Researcher: The target is a bacterial pyrroline-5-carboxylate reductase catalytic N-terminal domain-containing protein, with this sequence: MTDKLGILGFGKLGTVLGQLAVNAGYDVYIAGPGATDKIALTADILLPQAHLMLAKEVLTQVDIVILAFPLGKYRELDPLLFKNKIVIDAMNYWWETDGRHPEFQDPAVSTSEMVQAHLSQSHVVKAFNHMGYHDLLDYADQSDPKKAIAVAADDVPSRTITAGIVKQFGFQPVILDSLAQGIKLEPGTNVFGADFNRAELLNAINHYFETDFGNEIFQSIKKHL

The starting design is a 63-residue minibinder: MKFGFIKMSEEEVREFVEEMFEKYGIEALRELDRFIEINKNKIDEETKEWMLKVIEEKRKKNQ

The predicted pose of the binder on its target:
Amino acid sequence: MTDKLGILGFGKLGTVLGQLAVNAGYDVYIAGPGATDKIALTADILLPQAHLMLAKEVLTQVDIVILAFPLGKYRELDPLLFKNKIVIDAMNYWWETDGRHPEFQDPAVSTSEMVQAHLSQSHVVKAFNHMGYHDLLDYADQSDPKKAIAVAADDVPSRTITAGIVKQFGFQPVILDSLAQGIKLEPGTNVFGADFNRAELLNAINHYFETDFGNEIFQSIKKHL
Amino acid sequence: MKFGFIKMSEEEVREFVEEMFEKYGIEALRELDRFIEINKNKIDEETKEWMLKVIEEKRKKNQ
């Protein structure tokens, strides 16, 4: 099967997701920052099977694209280029890397919802953000127990397709039936970096609002209602 | 399946490192270190040792 998959961002996470996509049989299209010798070098060494091109060119080739670049740059994305695409949001906010952004300091609003609002004609799905790149690569081949990856989205077809990709990459998908629930997967939560199997991940998600962190988010959400 | 388990002879390692260095110069050595870092649990230990050795030899020769 030669399905196409785009990746915007060629850091460690984008590289590993590209390697998993190649292993799963995808025809991979990848873009990094600018078209320099370093981008070509990175591709030749780390992901030689992928088609390296500019971000806008990737978007002409694919219907499904993974975002794996620094989250602080998400507003630079041209929304018109993402029309009708499935946009898999694997990004995380790190103030040390992304700088200080007041909009990301509101604990009631998930970062994927901000991306969805910006890419309003697309279908944003949160996945692959909560497992580190080494663990993604290492656990993709592990079958006992298989590790789980949460998939959060509002759009049912897009969520289903992304769950299929999660499965093809070697993980058990755990469905969250709204994009807003992606807040449970963000840095600082008990899910982030925990590398859970399916049962553990379901348990952590189901008890999110019982944690100190989750309760503070719940109180913030309640205040805005 | 190019990103499965990686096993190369010393000769194959030397050819790979030389090809990347010839094409990209000194910056290739940094990206080869990154290759090893990312794939550390997918590289045969003897292969990893040869890669690190050849990279360091190349680095010293081109200081």

How does it sit?

Modeller: All the structures and binding outcomes here are computational estimates, and none has been measured. The binder's first two helices lie against the target stretch from Ala40 to Leu46. Binder Phe3, in the N-terminal loop, rests near target Gln19 and Val22, while the loop after helix 2 meets target His134, Leu137, Asp138 and Asp141.

Researcher: The first round is p.Leu32Phe/p.Arg34Glu. What happens?

Modeller: In helix 2, Leu32 touches target Ile45 and Arg34 touches target Leu46. The predicted gain is large, and this becomes the current lead. Phe32 stays on Ile45, and Glu34 forms a salt bridge with target Lys12. Charge pairing and a larger hydrophobic side chain could both contribute.

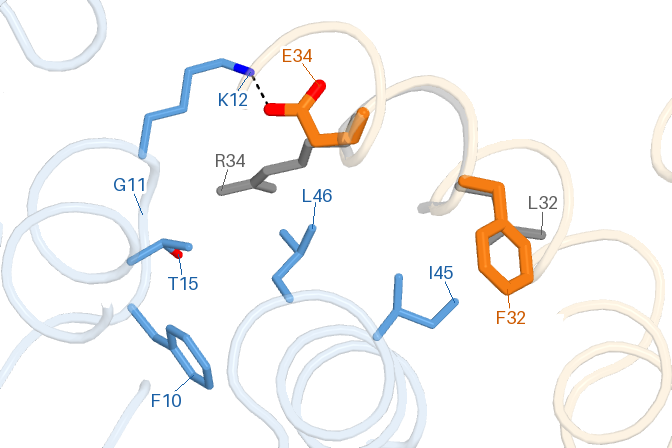
The p.Leu32Phe/p.Arg34Glu edits near target Lys12, Ile45 and Leu46, with old side chains gray, new ones orange and target residues blue. These views use one predicted model apiece and draw its polar contacts as dashes; the text counts only contacts that most of the models share.

Researcher: What about p.Phe3Leu/p.Gly4Ala/p.Tyr24Leu?

Modeller: Binder Phe3 lies against a target patch including Gln19, Val22 and Leu47, and Gly4 grazes target Asn23 and Asp141. Tyr24, in helix 1, covers target Ala40 and Leu41 and hydrogen-bonds to Asp44. Predicted affinity decreases sharply, and the binder cannot be placed reliably. Losing aromatic surface may be responsible, but the edits aren't separated.

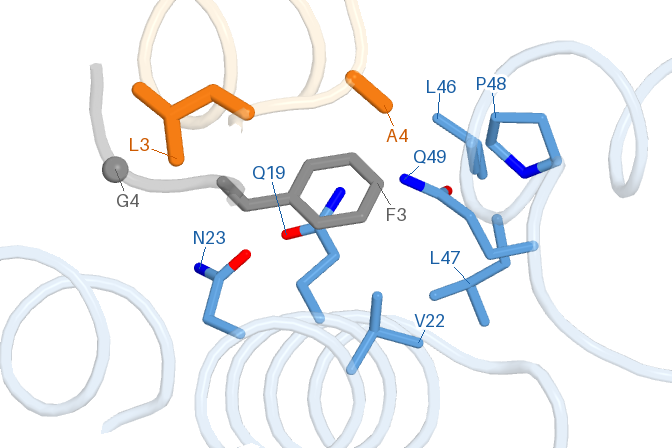
The p.Phe3Leu/p.Gly4Ala edits beside target Gln19, Val22 and Asn23.

Researcher: And p.Glu31Trp?

Modeller: Glu31, in helix 2, sits among target Leu41, Thr42 and Ile45, hydrogen-bonding to Thr42. The predicted effect is strongly negative. No dependable arrangement emerges, perhaps because the indole ring is too bulky for that space.

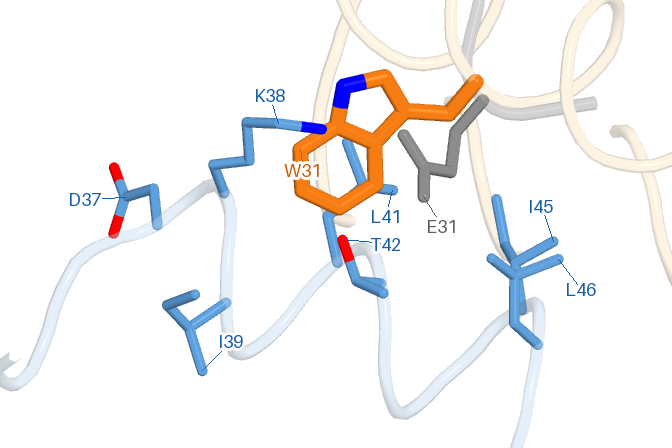
The p.Glu31Trp variant overlaid on the earlier design's pose, near target Leu41, Thr42 and Ile45.

Researcher: How does p.Glu37Thr fare?

Modeller: In the current lead, Glu37 of helix 2 hydrogen-bonds to target His134 through backbone and side chain. The edit is expected to hurt. Threonine keeps only the backbone bond, probably because its side chain is too short to reach.

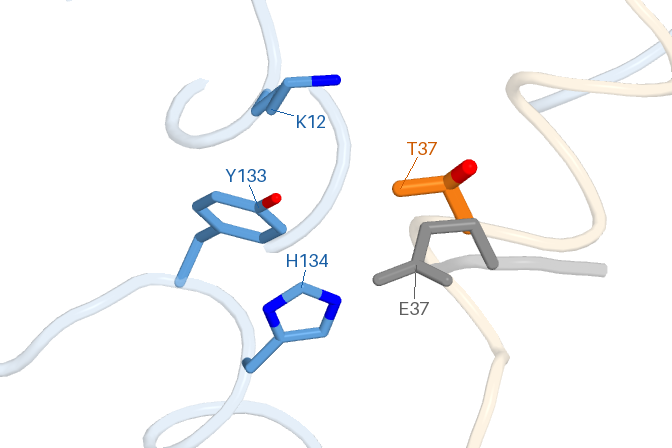
The p.Glu37Thr edit with target Lys12, Tyr133 and His134.

Researcher: What does p.Glu31Lys/p.Glu34Arg/p.Lys42His do?

Modeller: Binder Glu31 bonds to target Thr42, and Glu34 pairs with target Lys12. The binder's loop residue Lys42 contacts target Leu137 and Asp138 and pairs with Asp141. There is a large predicted loss, with no trustworthy placement. Reversing charges near Lys12 and weakening the positive charge near Asp141 plausibly spoil the electrostatic match.

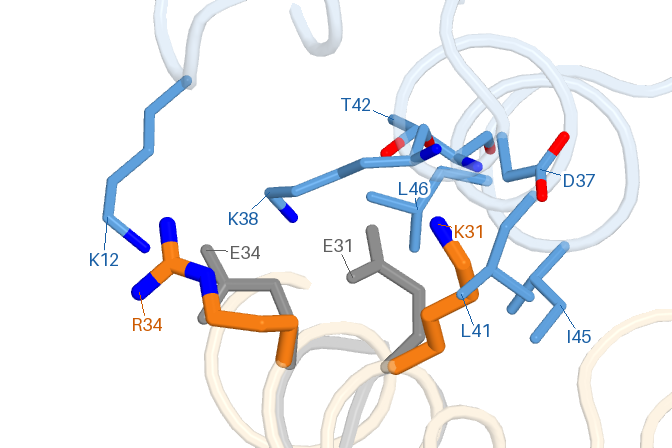
The p.Glu31Lys/p.Glu34Arg edits laid onto the earlier design's pose, by target Lys12, Lys38 and Thr42.

Researcher: What comes of p.Gly4Tyr?

Modeller: Gly4, in the binder's N-terminal loop, only brushes target Asn23 and Asp141. Predicted affinity increases, making this the current lead. Tyr4 lies against target Gln19, Asn23 and Leu137 and hydrogen-bonds to Gln19, while binder Lys2 gains a backbone bond to Asn23. The ring seems to fill space that glycine leaves empty.

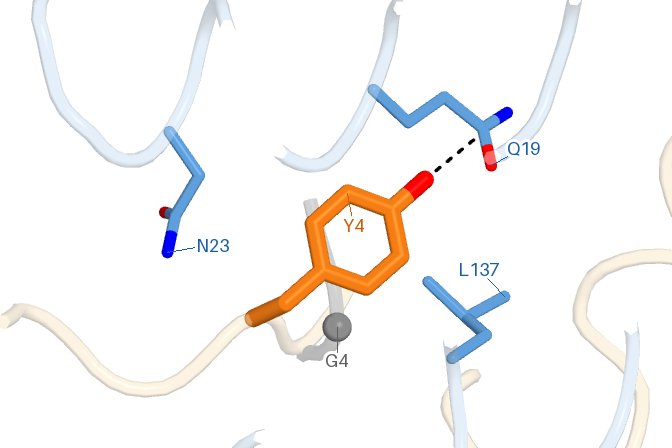
The p.Gly4Tyr edit among target Gln19, Asn23 and Leu137.

Researcher: And p.Lys23Asp/p.Glu27Asp?

Modeller: Lys23, in helix 1, forms a salt bridge with target Asp44, while Glu27, in helix 2, hardly reaches target Leu41. The pair is expected to hurt badly, and the binder's position becomes uncertain. Repulsion between Asp23 and target Asp44 is a likely cause, though neither edit is tested alone.

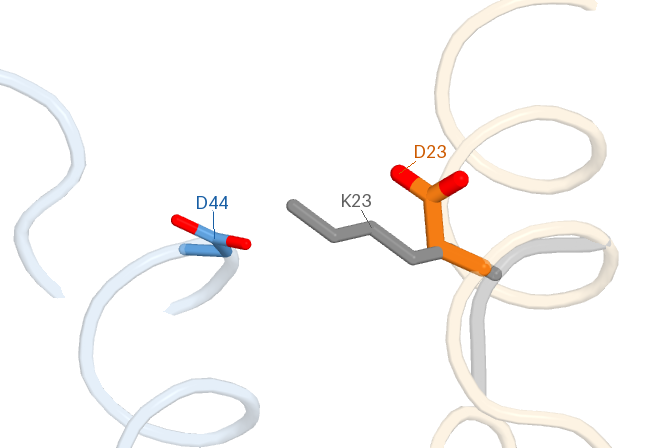
The p.Lys23Asp edit superimposed on the earlier design's pose, beside target Asp44.

Researcher: What about p.Lys42Arg?

Modeller: Binder Lys42 touches target Leu137 and Asp138, bonds to the Asp138 backbone and pairs with Asp141. Predicted affinity decreases steeply. Arginine retains only the Leu137 contact, and the binder's N-terminal loop loses hydrogen bonds too. The charge is unchanged, so side-chain shape apparently matters.

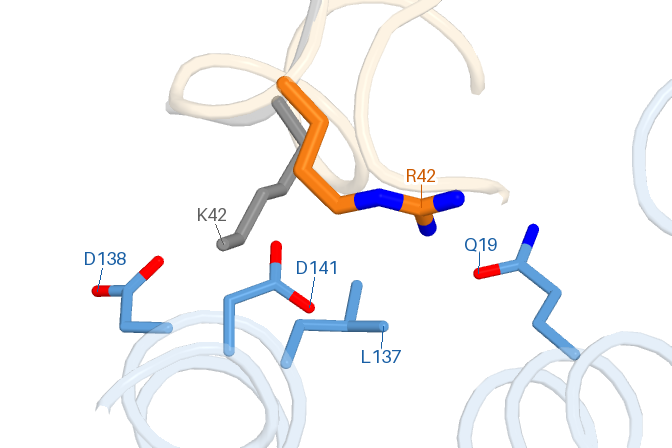
The p.Lys42Arg edit near target Leu137, Asp138 and Asp141.

Researcher: How does p.Tyr24Leu/p.Phe32Met turn out?

Modeller: Binder Tyr24 meets target Ala40, Leu41 and Asp44, and Phe32 rests on target Ile45. The predicted loss is large, leaving no clear binding mode. Both rings disappear, along with the hydroxyl that can bond to Asp44, and either edit could be to blame.

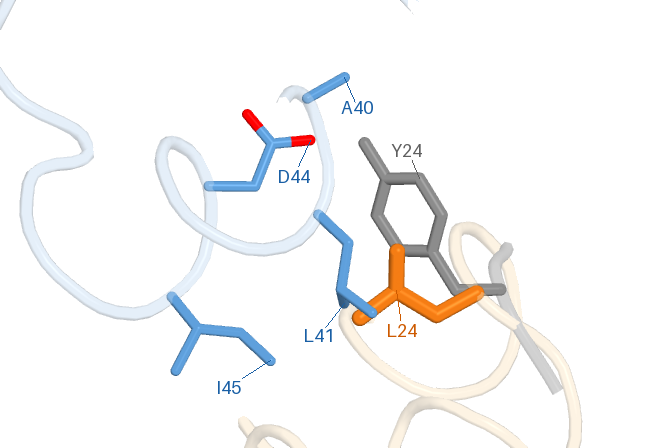
The p.Tyr24Leu edit mapped onto the earlier design's pose, with target Ala40, Leu41 and Asp44.

Researcher: And p.Met20Leu?

Modeller: Met20, in helix 1, spans target Asp44 and Ile45. The predicted effect is strongly negative. Leucine touches only Ile45, and contacts shift in the binder's N-terminal loop. Methionine's longer, flexible chain may follow this surface better than a branched one.

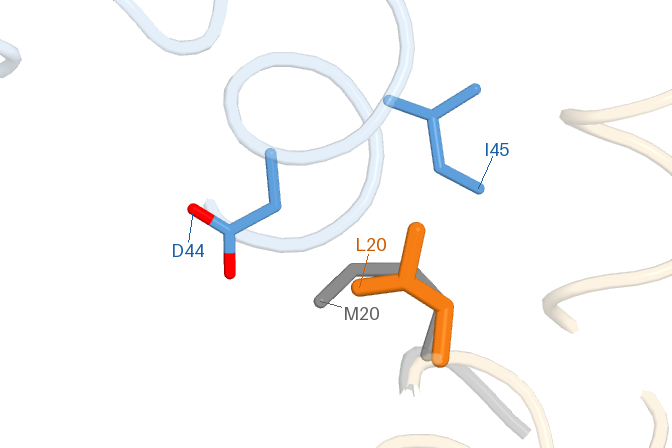
The p.Met20Leu edit beside target Asp44 and Ile45.

Researcher: What happens with p.Tyr4Phe/p.Ala28Met/p.Asn39Thr?

Modeller: Binder Tyr4 hydrogen-bonds to target Gln19. In helix 2, Ala28 skims target Leu41 and Ile45, and Asn39 skims target Gln19 and Leu137. A heavy predicted loss follows, without a reliable complex. The missing hydroxyl, crowding by methionine or threonine's poorer fit in a helix might each contribute.

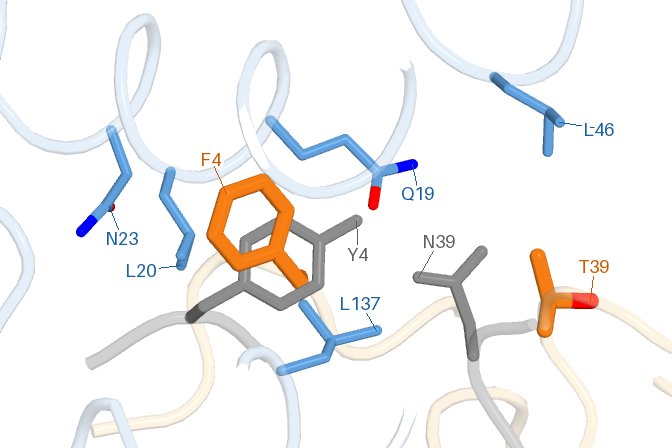
The p.Tyr4Phe/p.Asn39Thr edits near target Gln19, Asn23 and Leu137.

Researcher: What about p.Met20Leu/p.Glu31Val/p.Glu34Asp?

Modeller: Binder Met20 contacts target Asp44 and Ile45, Glu31 bonds to target Thr42, and Glu34 pairs with target Lys12. Predicted affinity decreases greatly, and the placement is unresolved. The Met20 edit is already unfavorable alone, so this says little about the other two.

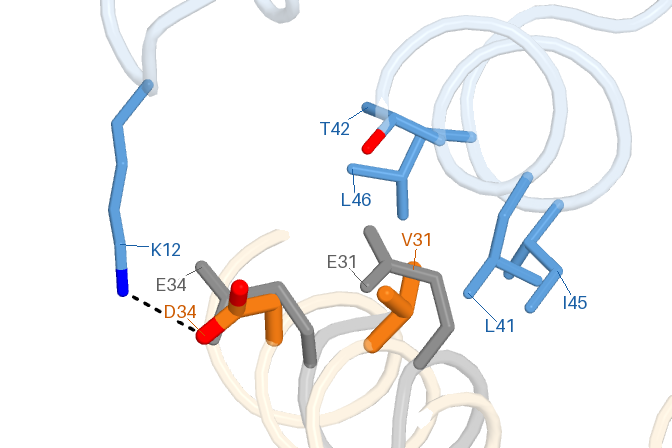
The p.Glu31Val/p.Glu34Asp edits with target Lys12, Thr42 and Leu46.

Researcher: And p.Phe32Val?

Modeller: Binder Phe32 leans on target Ile45. The edit is expected to hurt severely. Valine scarcely reaches Ile45, and both binder loops at the interface lose contacts, suggesting that the large ring helps seat the whole binder.

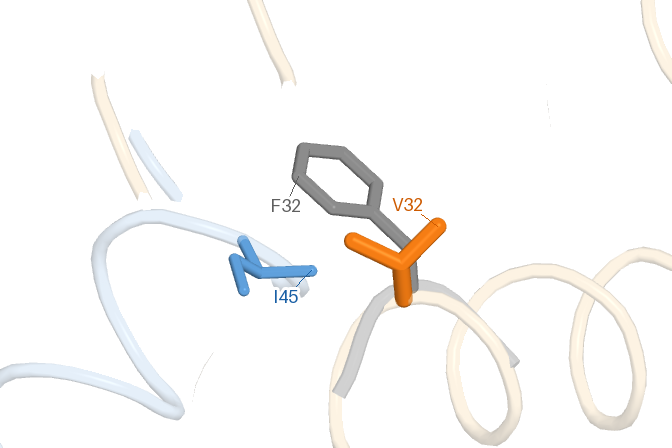
The p.Phe32Val edit next to target Ile45.

Researcher: How does p.Glu31Asp/p.Glu37Asp fare?

Modeller: Binder Glu31 touches target Leu41, Thr42 and Ile45, and Glu37 has a backbone bond to target His134. The predicted loss is large. Asp31 adds a bond to the target Thr42 backbone and Asp37 pairs with target Lys12, so the local contacts don't explain it. Binder Lys2 and Tyr4 lose their bonds to target Asn23 and Gln19, which may matter more.

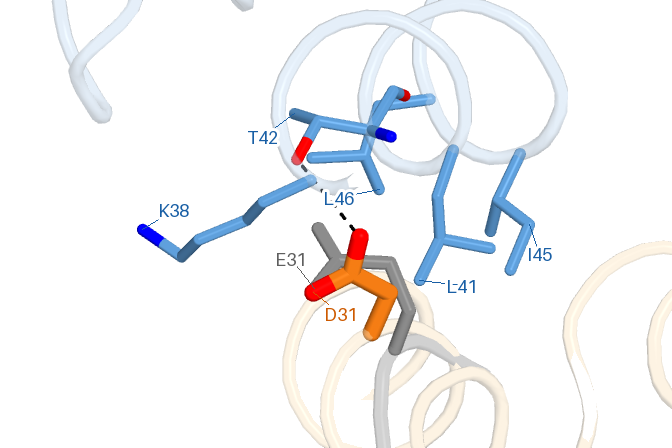
The p.Glu31Asp edit among target Leu41, Thr42 and Ile45.

Researcher: What does p.Phe3Ile/p.Glu31Val/p.Lys40Arg do?

Modeller: Binder Phe3 now rests on target Asp141, Glu31 bonds to target Thr42, and the loop residue Lys40 touches target His134. The predicted effect is positive, and this becomes the current lead. Ile3 keeps the Asp141 contact, Val31 gives up Thr42 and nestles against target Leu41, Ile45 and Leu46, and Arg40 adds a hydrogen bond to His134. Hydrophobic fit and the added bond may both help, but no single edit can take the credit.

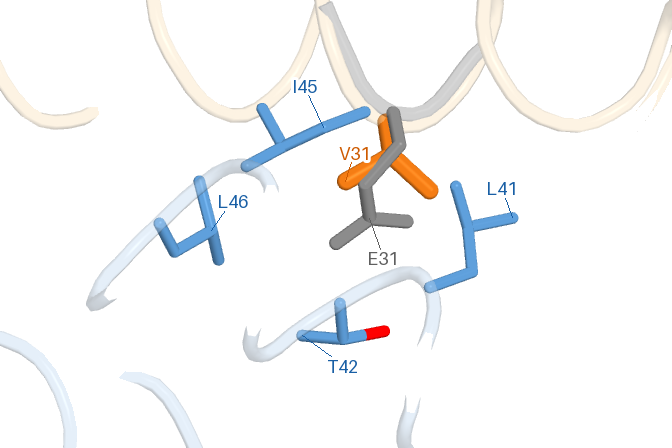
The p.Glu31Val edit by target Leu41, Thr42, Ile45 and Leu46.

Researcher: And p.Tyr24Val?

Modeller: Binder Tyr24 still covers target Ala40 and Leu41 and bonds to Asp44. Predicted affinity decreases sharply, with no convincing docked arrangement. This round isolates the position, and suggests that a smaller aliphatic side chain cannot replace tyrosine's reach and hydroxyl, consistent with both leucine rounds.

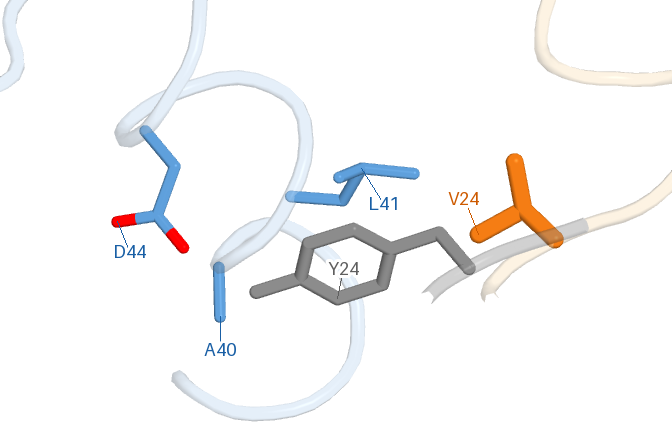
The p.Tyr24Val variant placed on the earlier design's pose, near target Ala40, Leu41 and Asp44.

Researcher: What comes of p.Phe32Leu/p.Glu37Phe/p.Arg40Lys?

Modeller: Binder Phe32 contacts target Ile45, while Arg40 and the Glu37 backbone bond to target His134. The predicted effect is strongly negative. Leu32 still touches Ile45, and Phe37 keeps the backbone bond and lies against His134, but Lys40 touches that histidine without bonding. That lost bond or the reduced bulk at 32 could matter, as could the new ring.

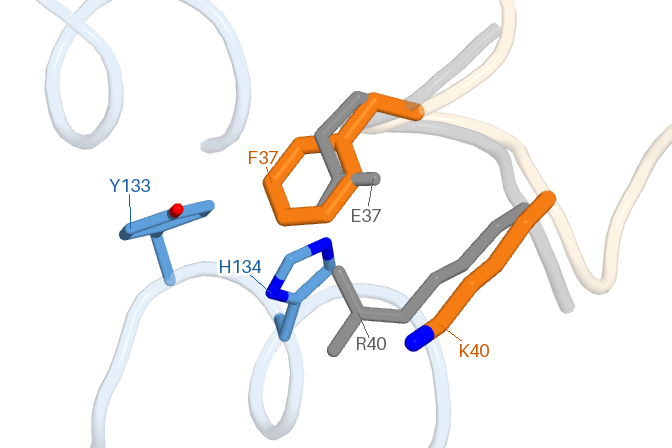
The p.Glu37Phe/p.Arg40Lys edits beside target Tyr133 and His134.

Researcher: What about p.Asn41Gln?

Modeller: Asn41, in the loop after helix 2, hydrogen-bonds to target Asp138. The result is a predicted loss. Glutamine touches Asp138 without bonding, binder Lys42 lets go of it, and binder Tyr4 loses its bond to target Gln19. The extra methylene probably misplaces the amide.

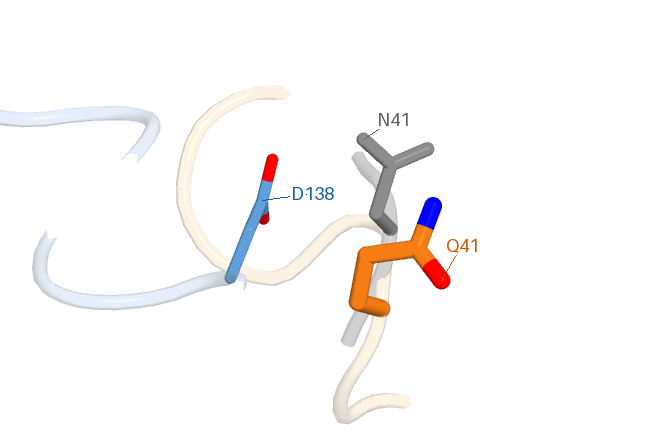
The p.Asn41Gln edit with target Asp138.

Researcher: Which design is best overall?

Modeller: The current lead, carrying p.Phe3Ile/p.Gly4Tyr/p.Glu31Val/p.Leu32Phe/p.Arg34Glu/p.Lys40Arg, shows a large predicted gain over the start. Its sequence is: MKIYFIKMSEEEVREFVEEMFEKYGIEALRVFDEFIEINRNKIDEETKEWMLKVIEEKRKKNQ

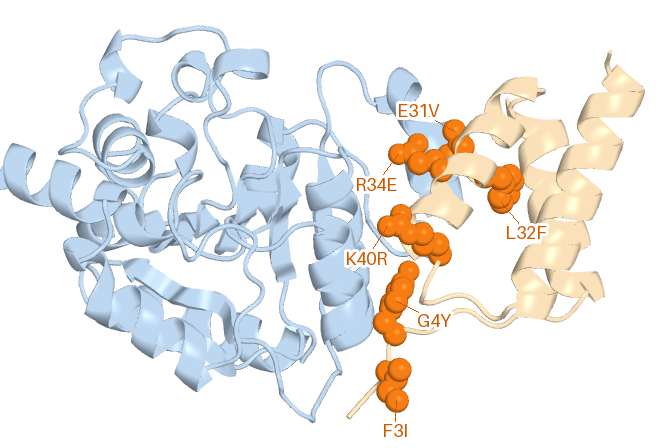
The whole final complex, with the target pale blue, the binder pale orange and side chains that differ from the start as orange spheres.

Researcher: So what does this target want from a binder?

Modeller: The predictions favor hydrophobic cover over target Leu41, Ile45 and Leu46, supplied by binder Met20, Tyr24, Val31, Phe32 and Phe35. Single edits support a flexible methionine at 20 and aromatic rings at 24 and 32. Around that patch, the favored design pairs opposite charges: binder Lys23 with target Asp44, and binder Glu34 with target Lys12.

Elsewhere, the predictions favor binder Tyr4 against target Gln19, Glu37 and Arg40 by target His134, and Asn41 and Lys42 at target Asp138. The evidence for Lys23, Val31, Glu34 and Arg40 comes only from combined edits, and Phe35 is never varied.

They argue against tryptophan at binder position 31, smaller aliphatic residues at 24 or 32, and probably like charges facing each other. Even conservative swaps need care, since leucine at 20, glutamine at 41 and arginine at 42 each lower predicted affinity.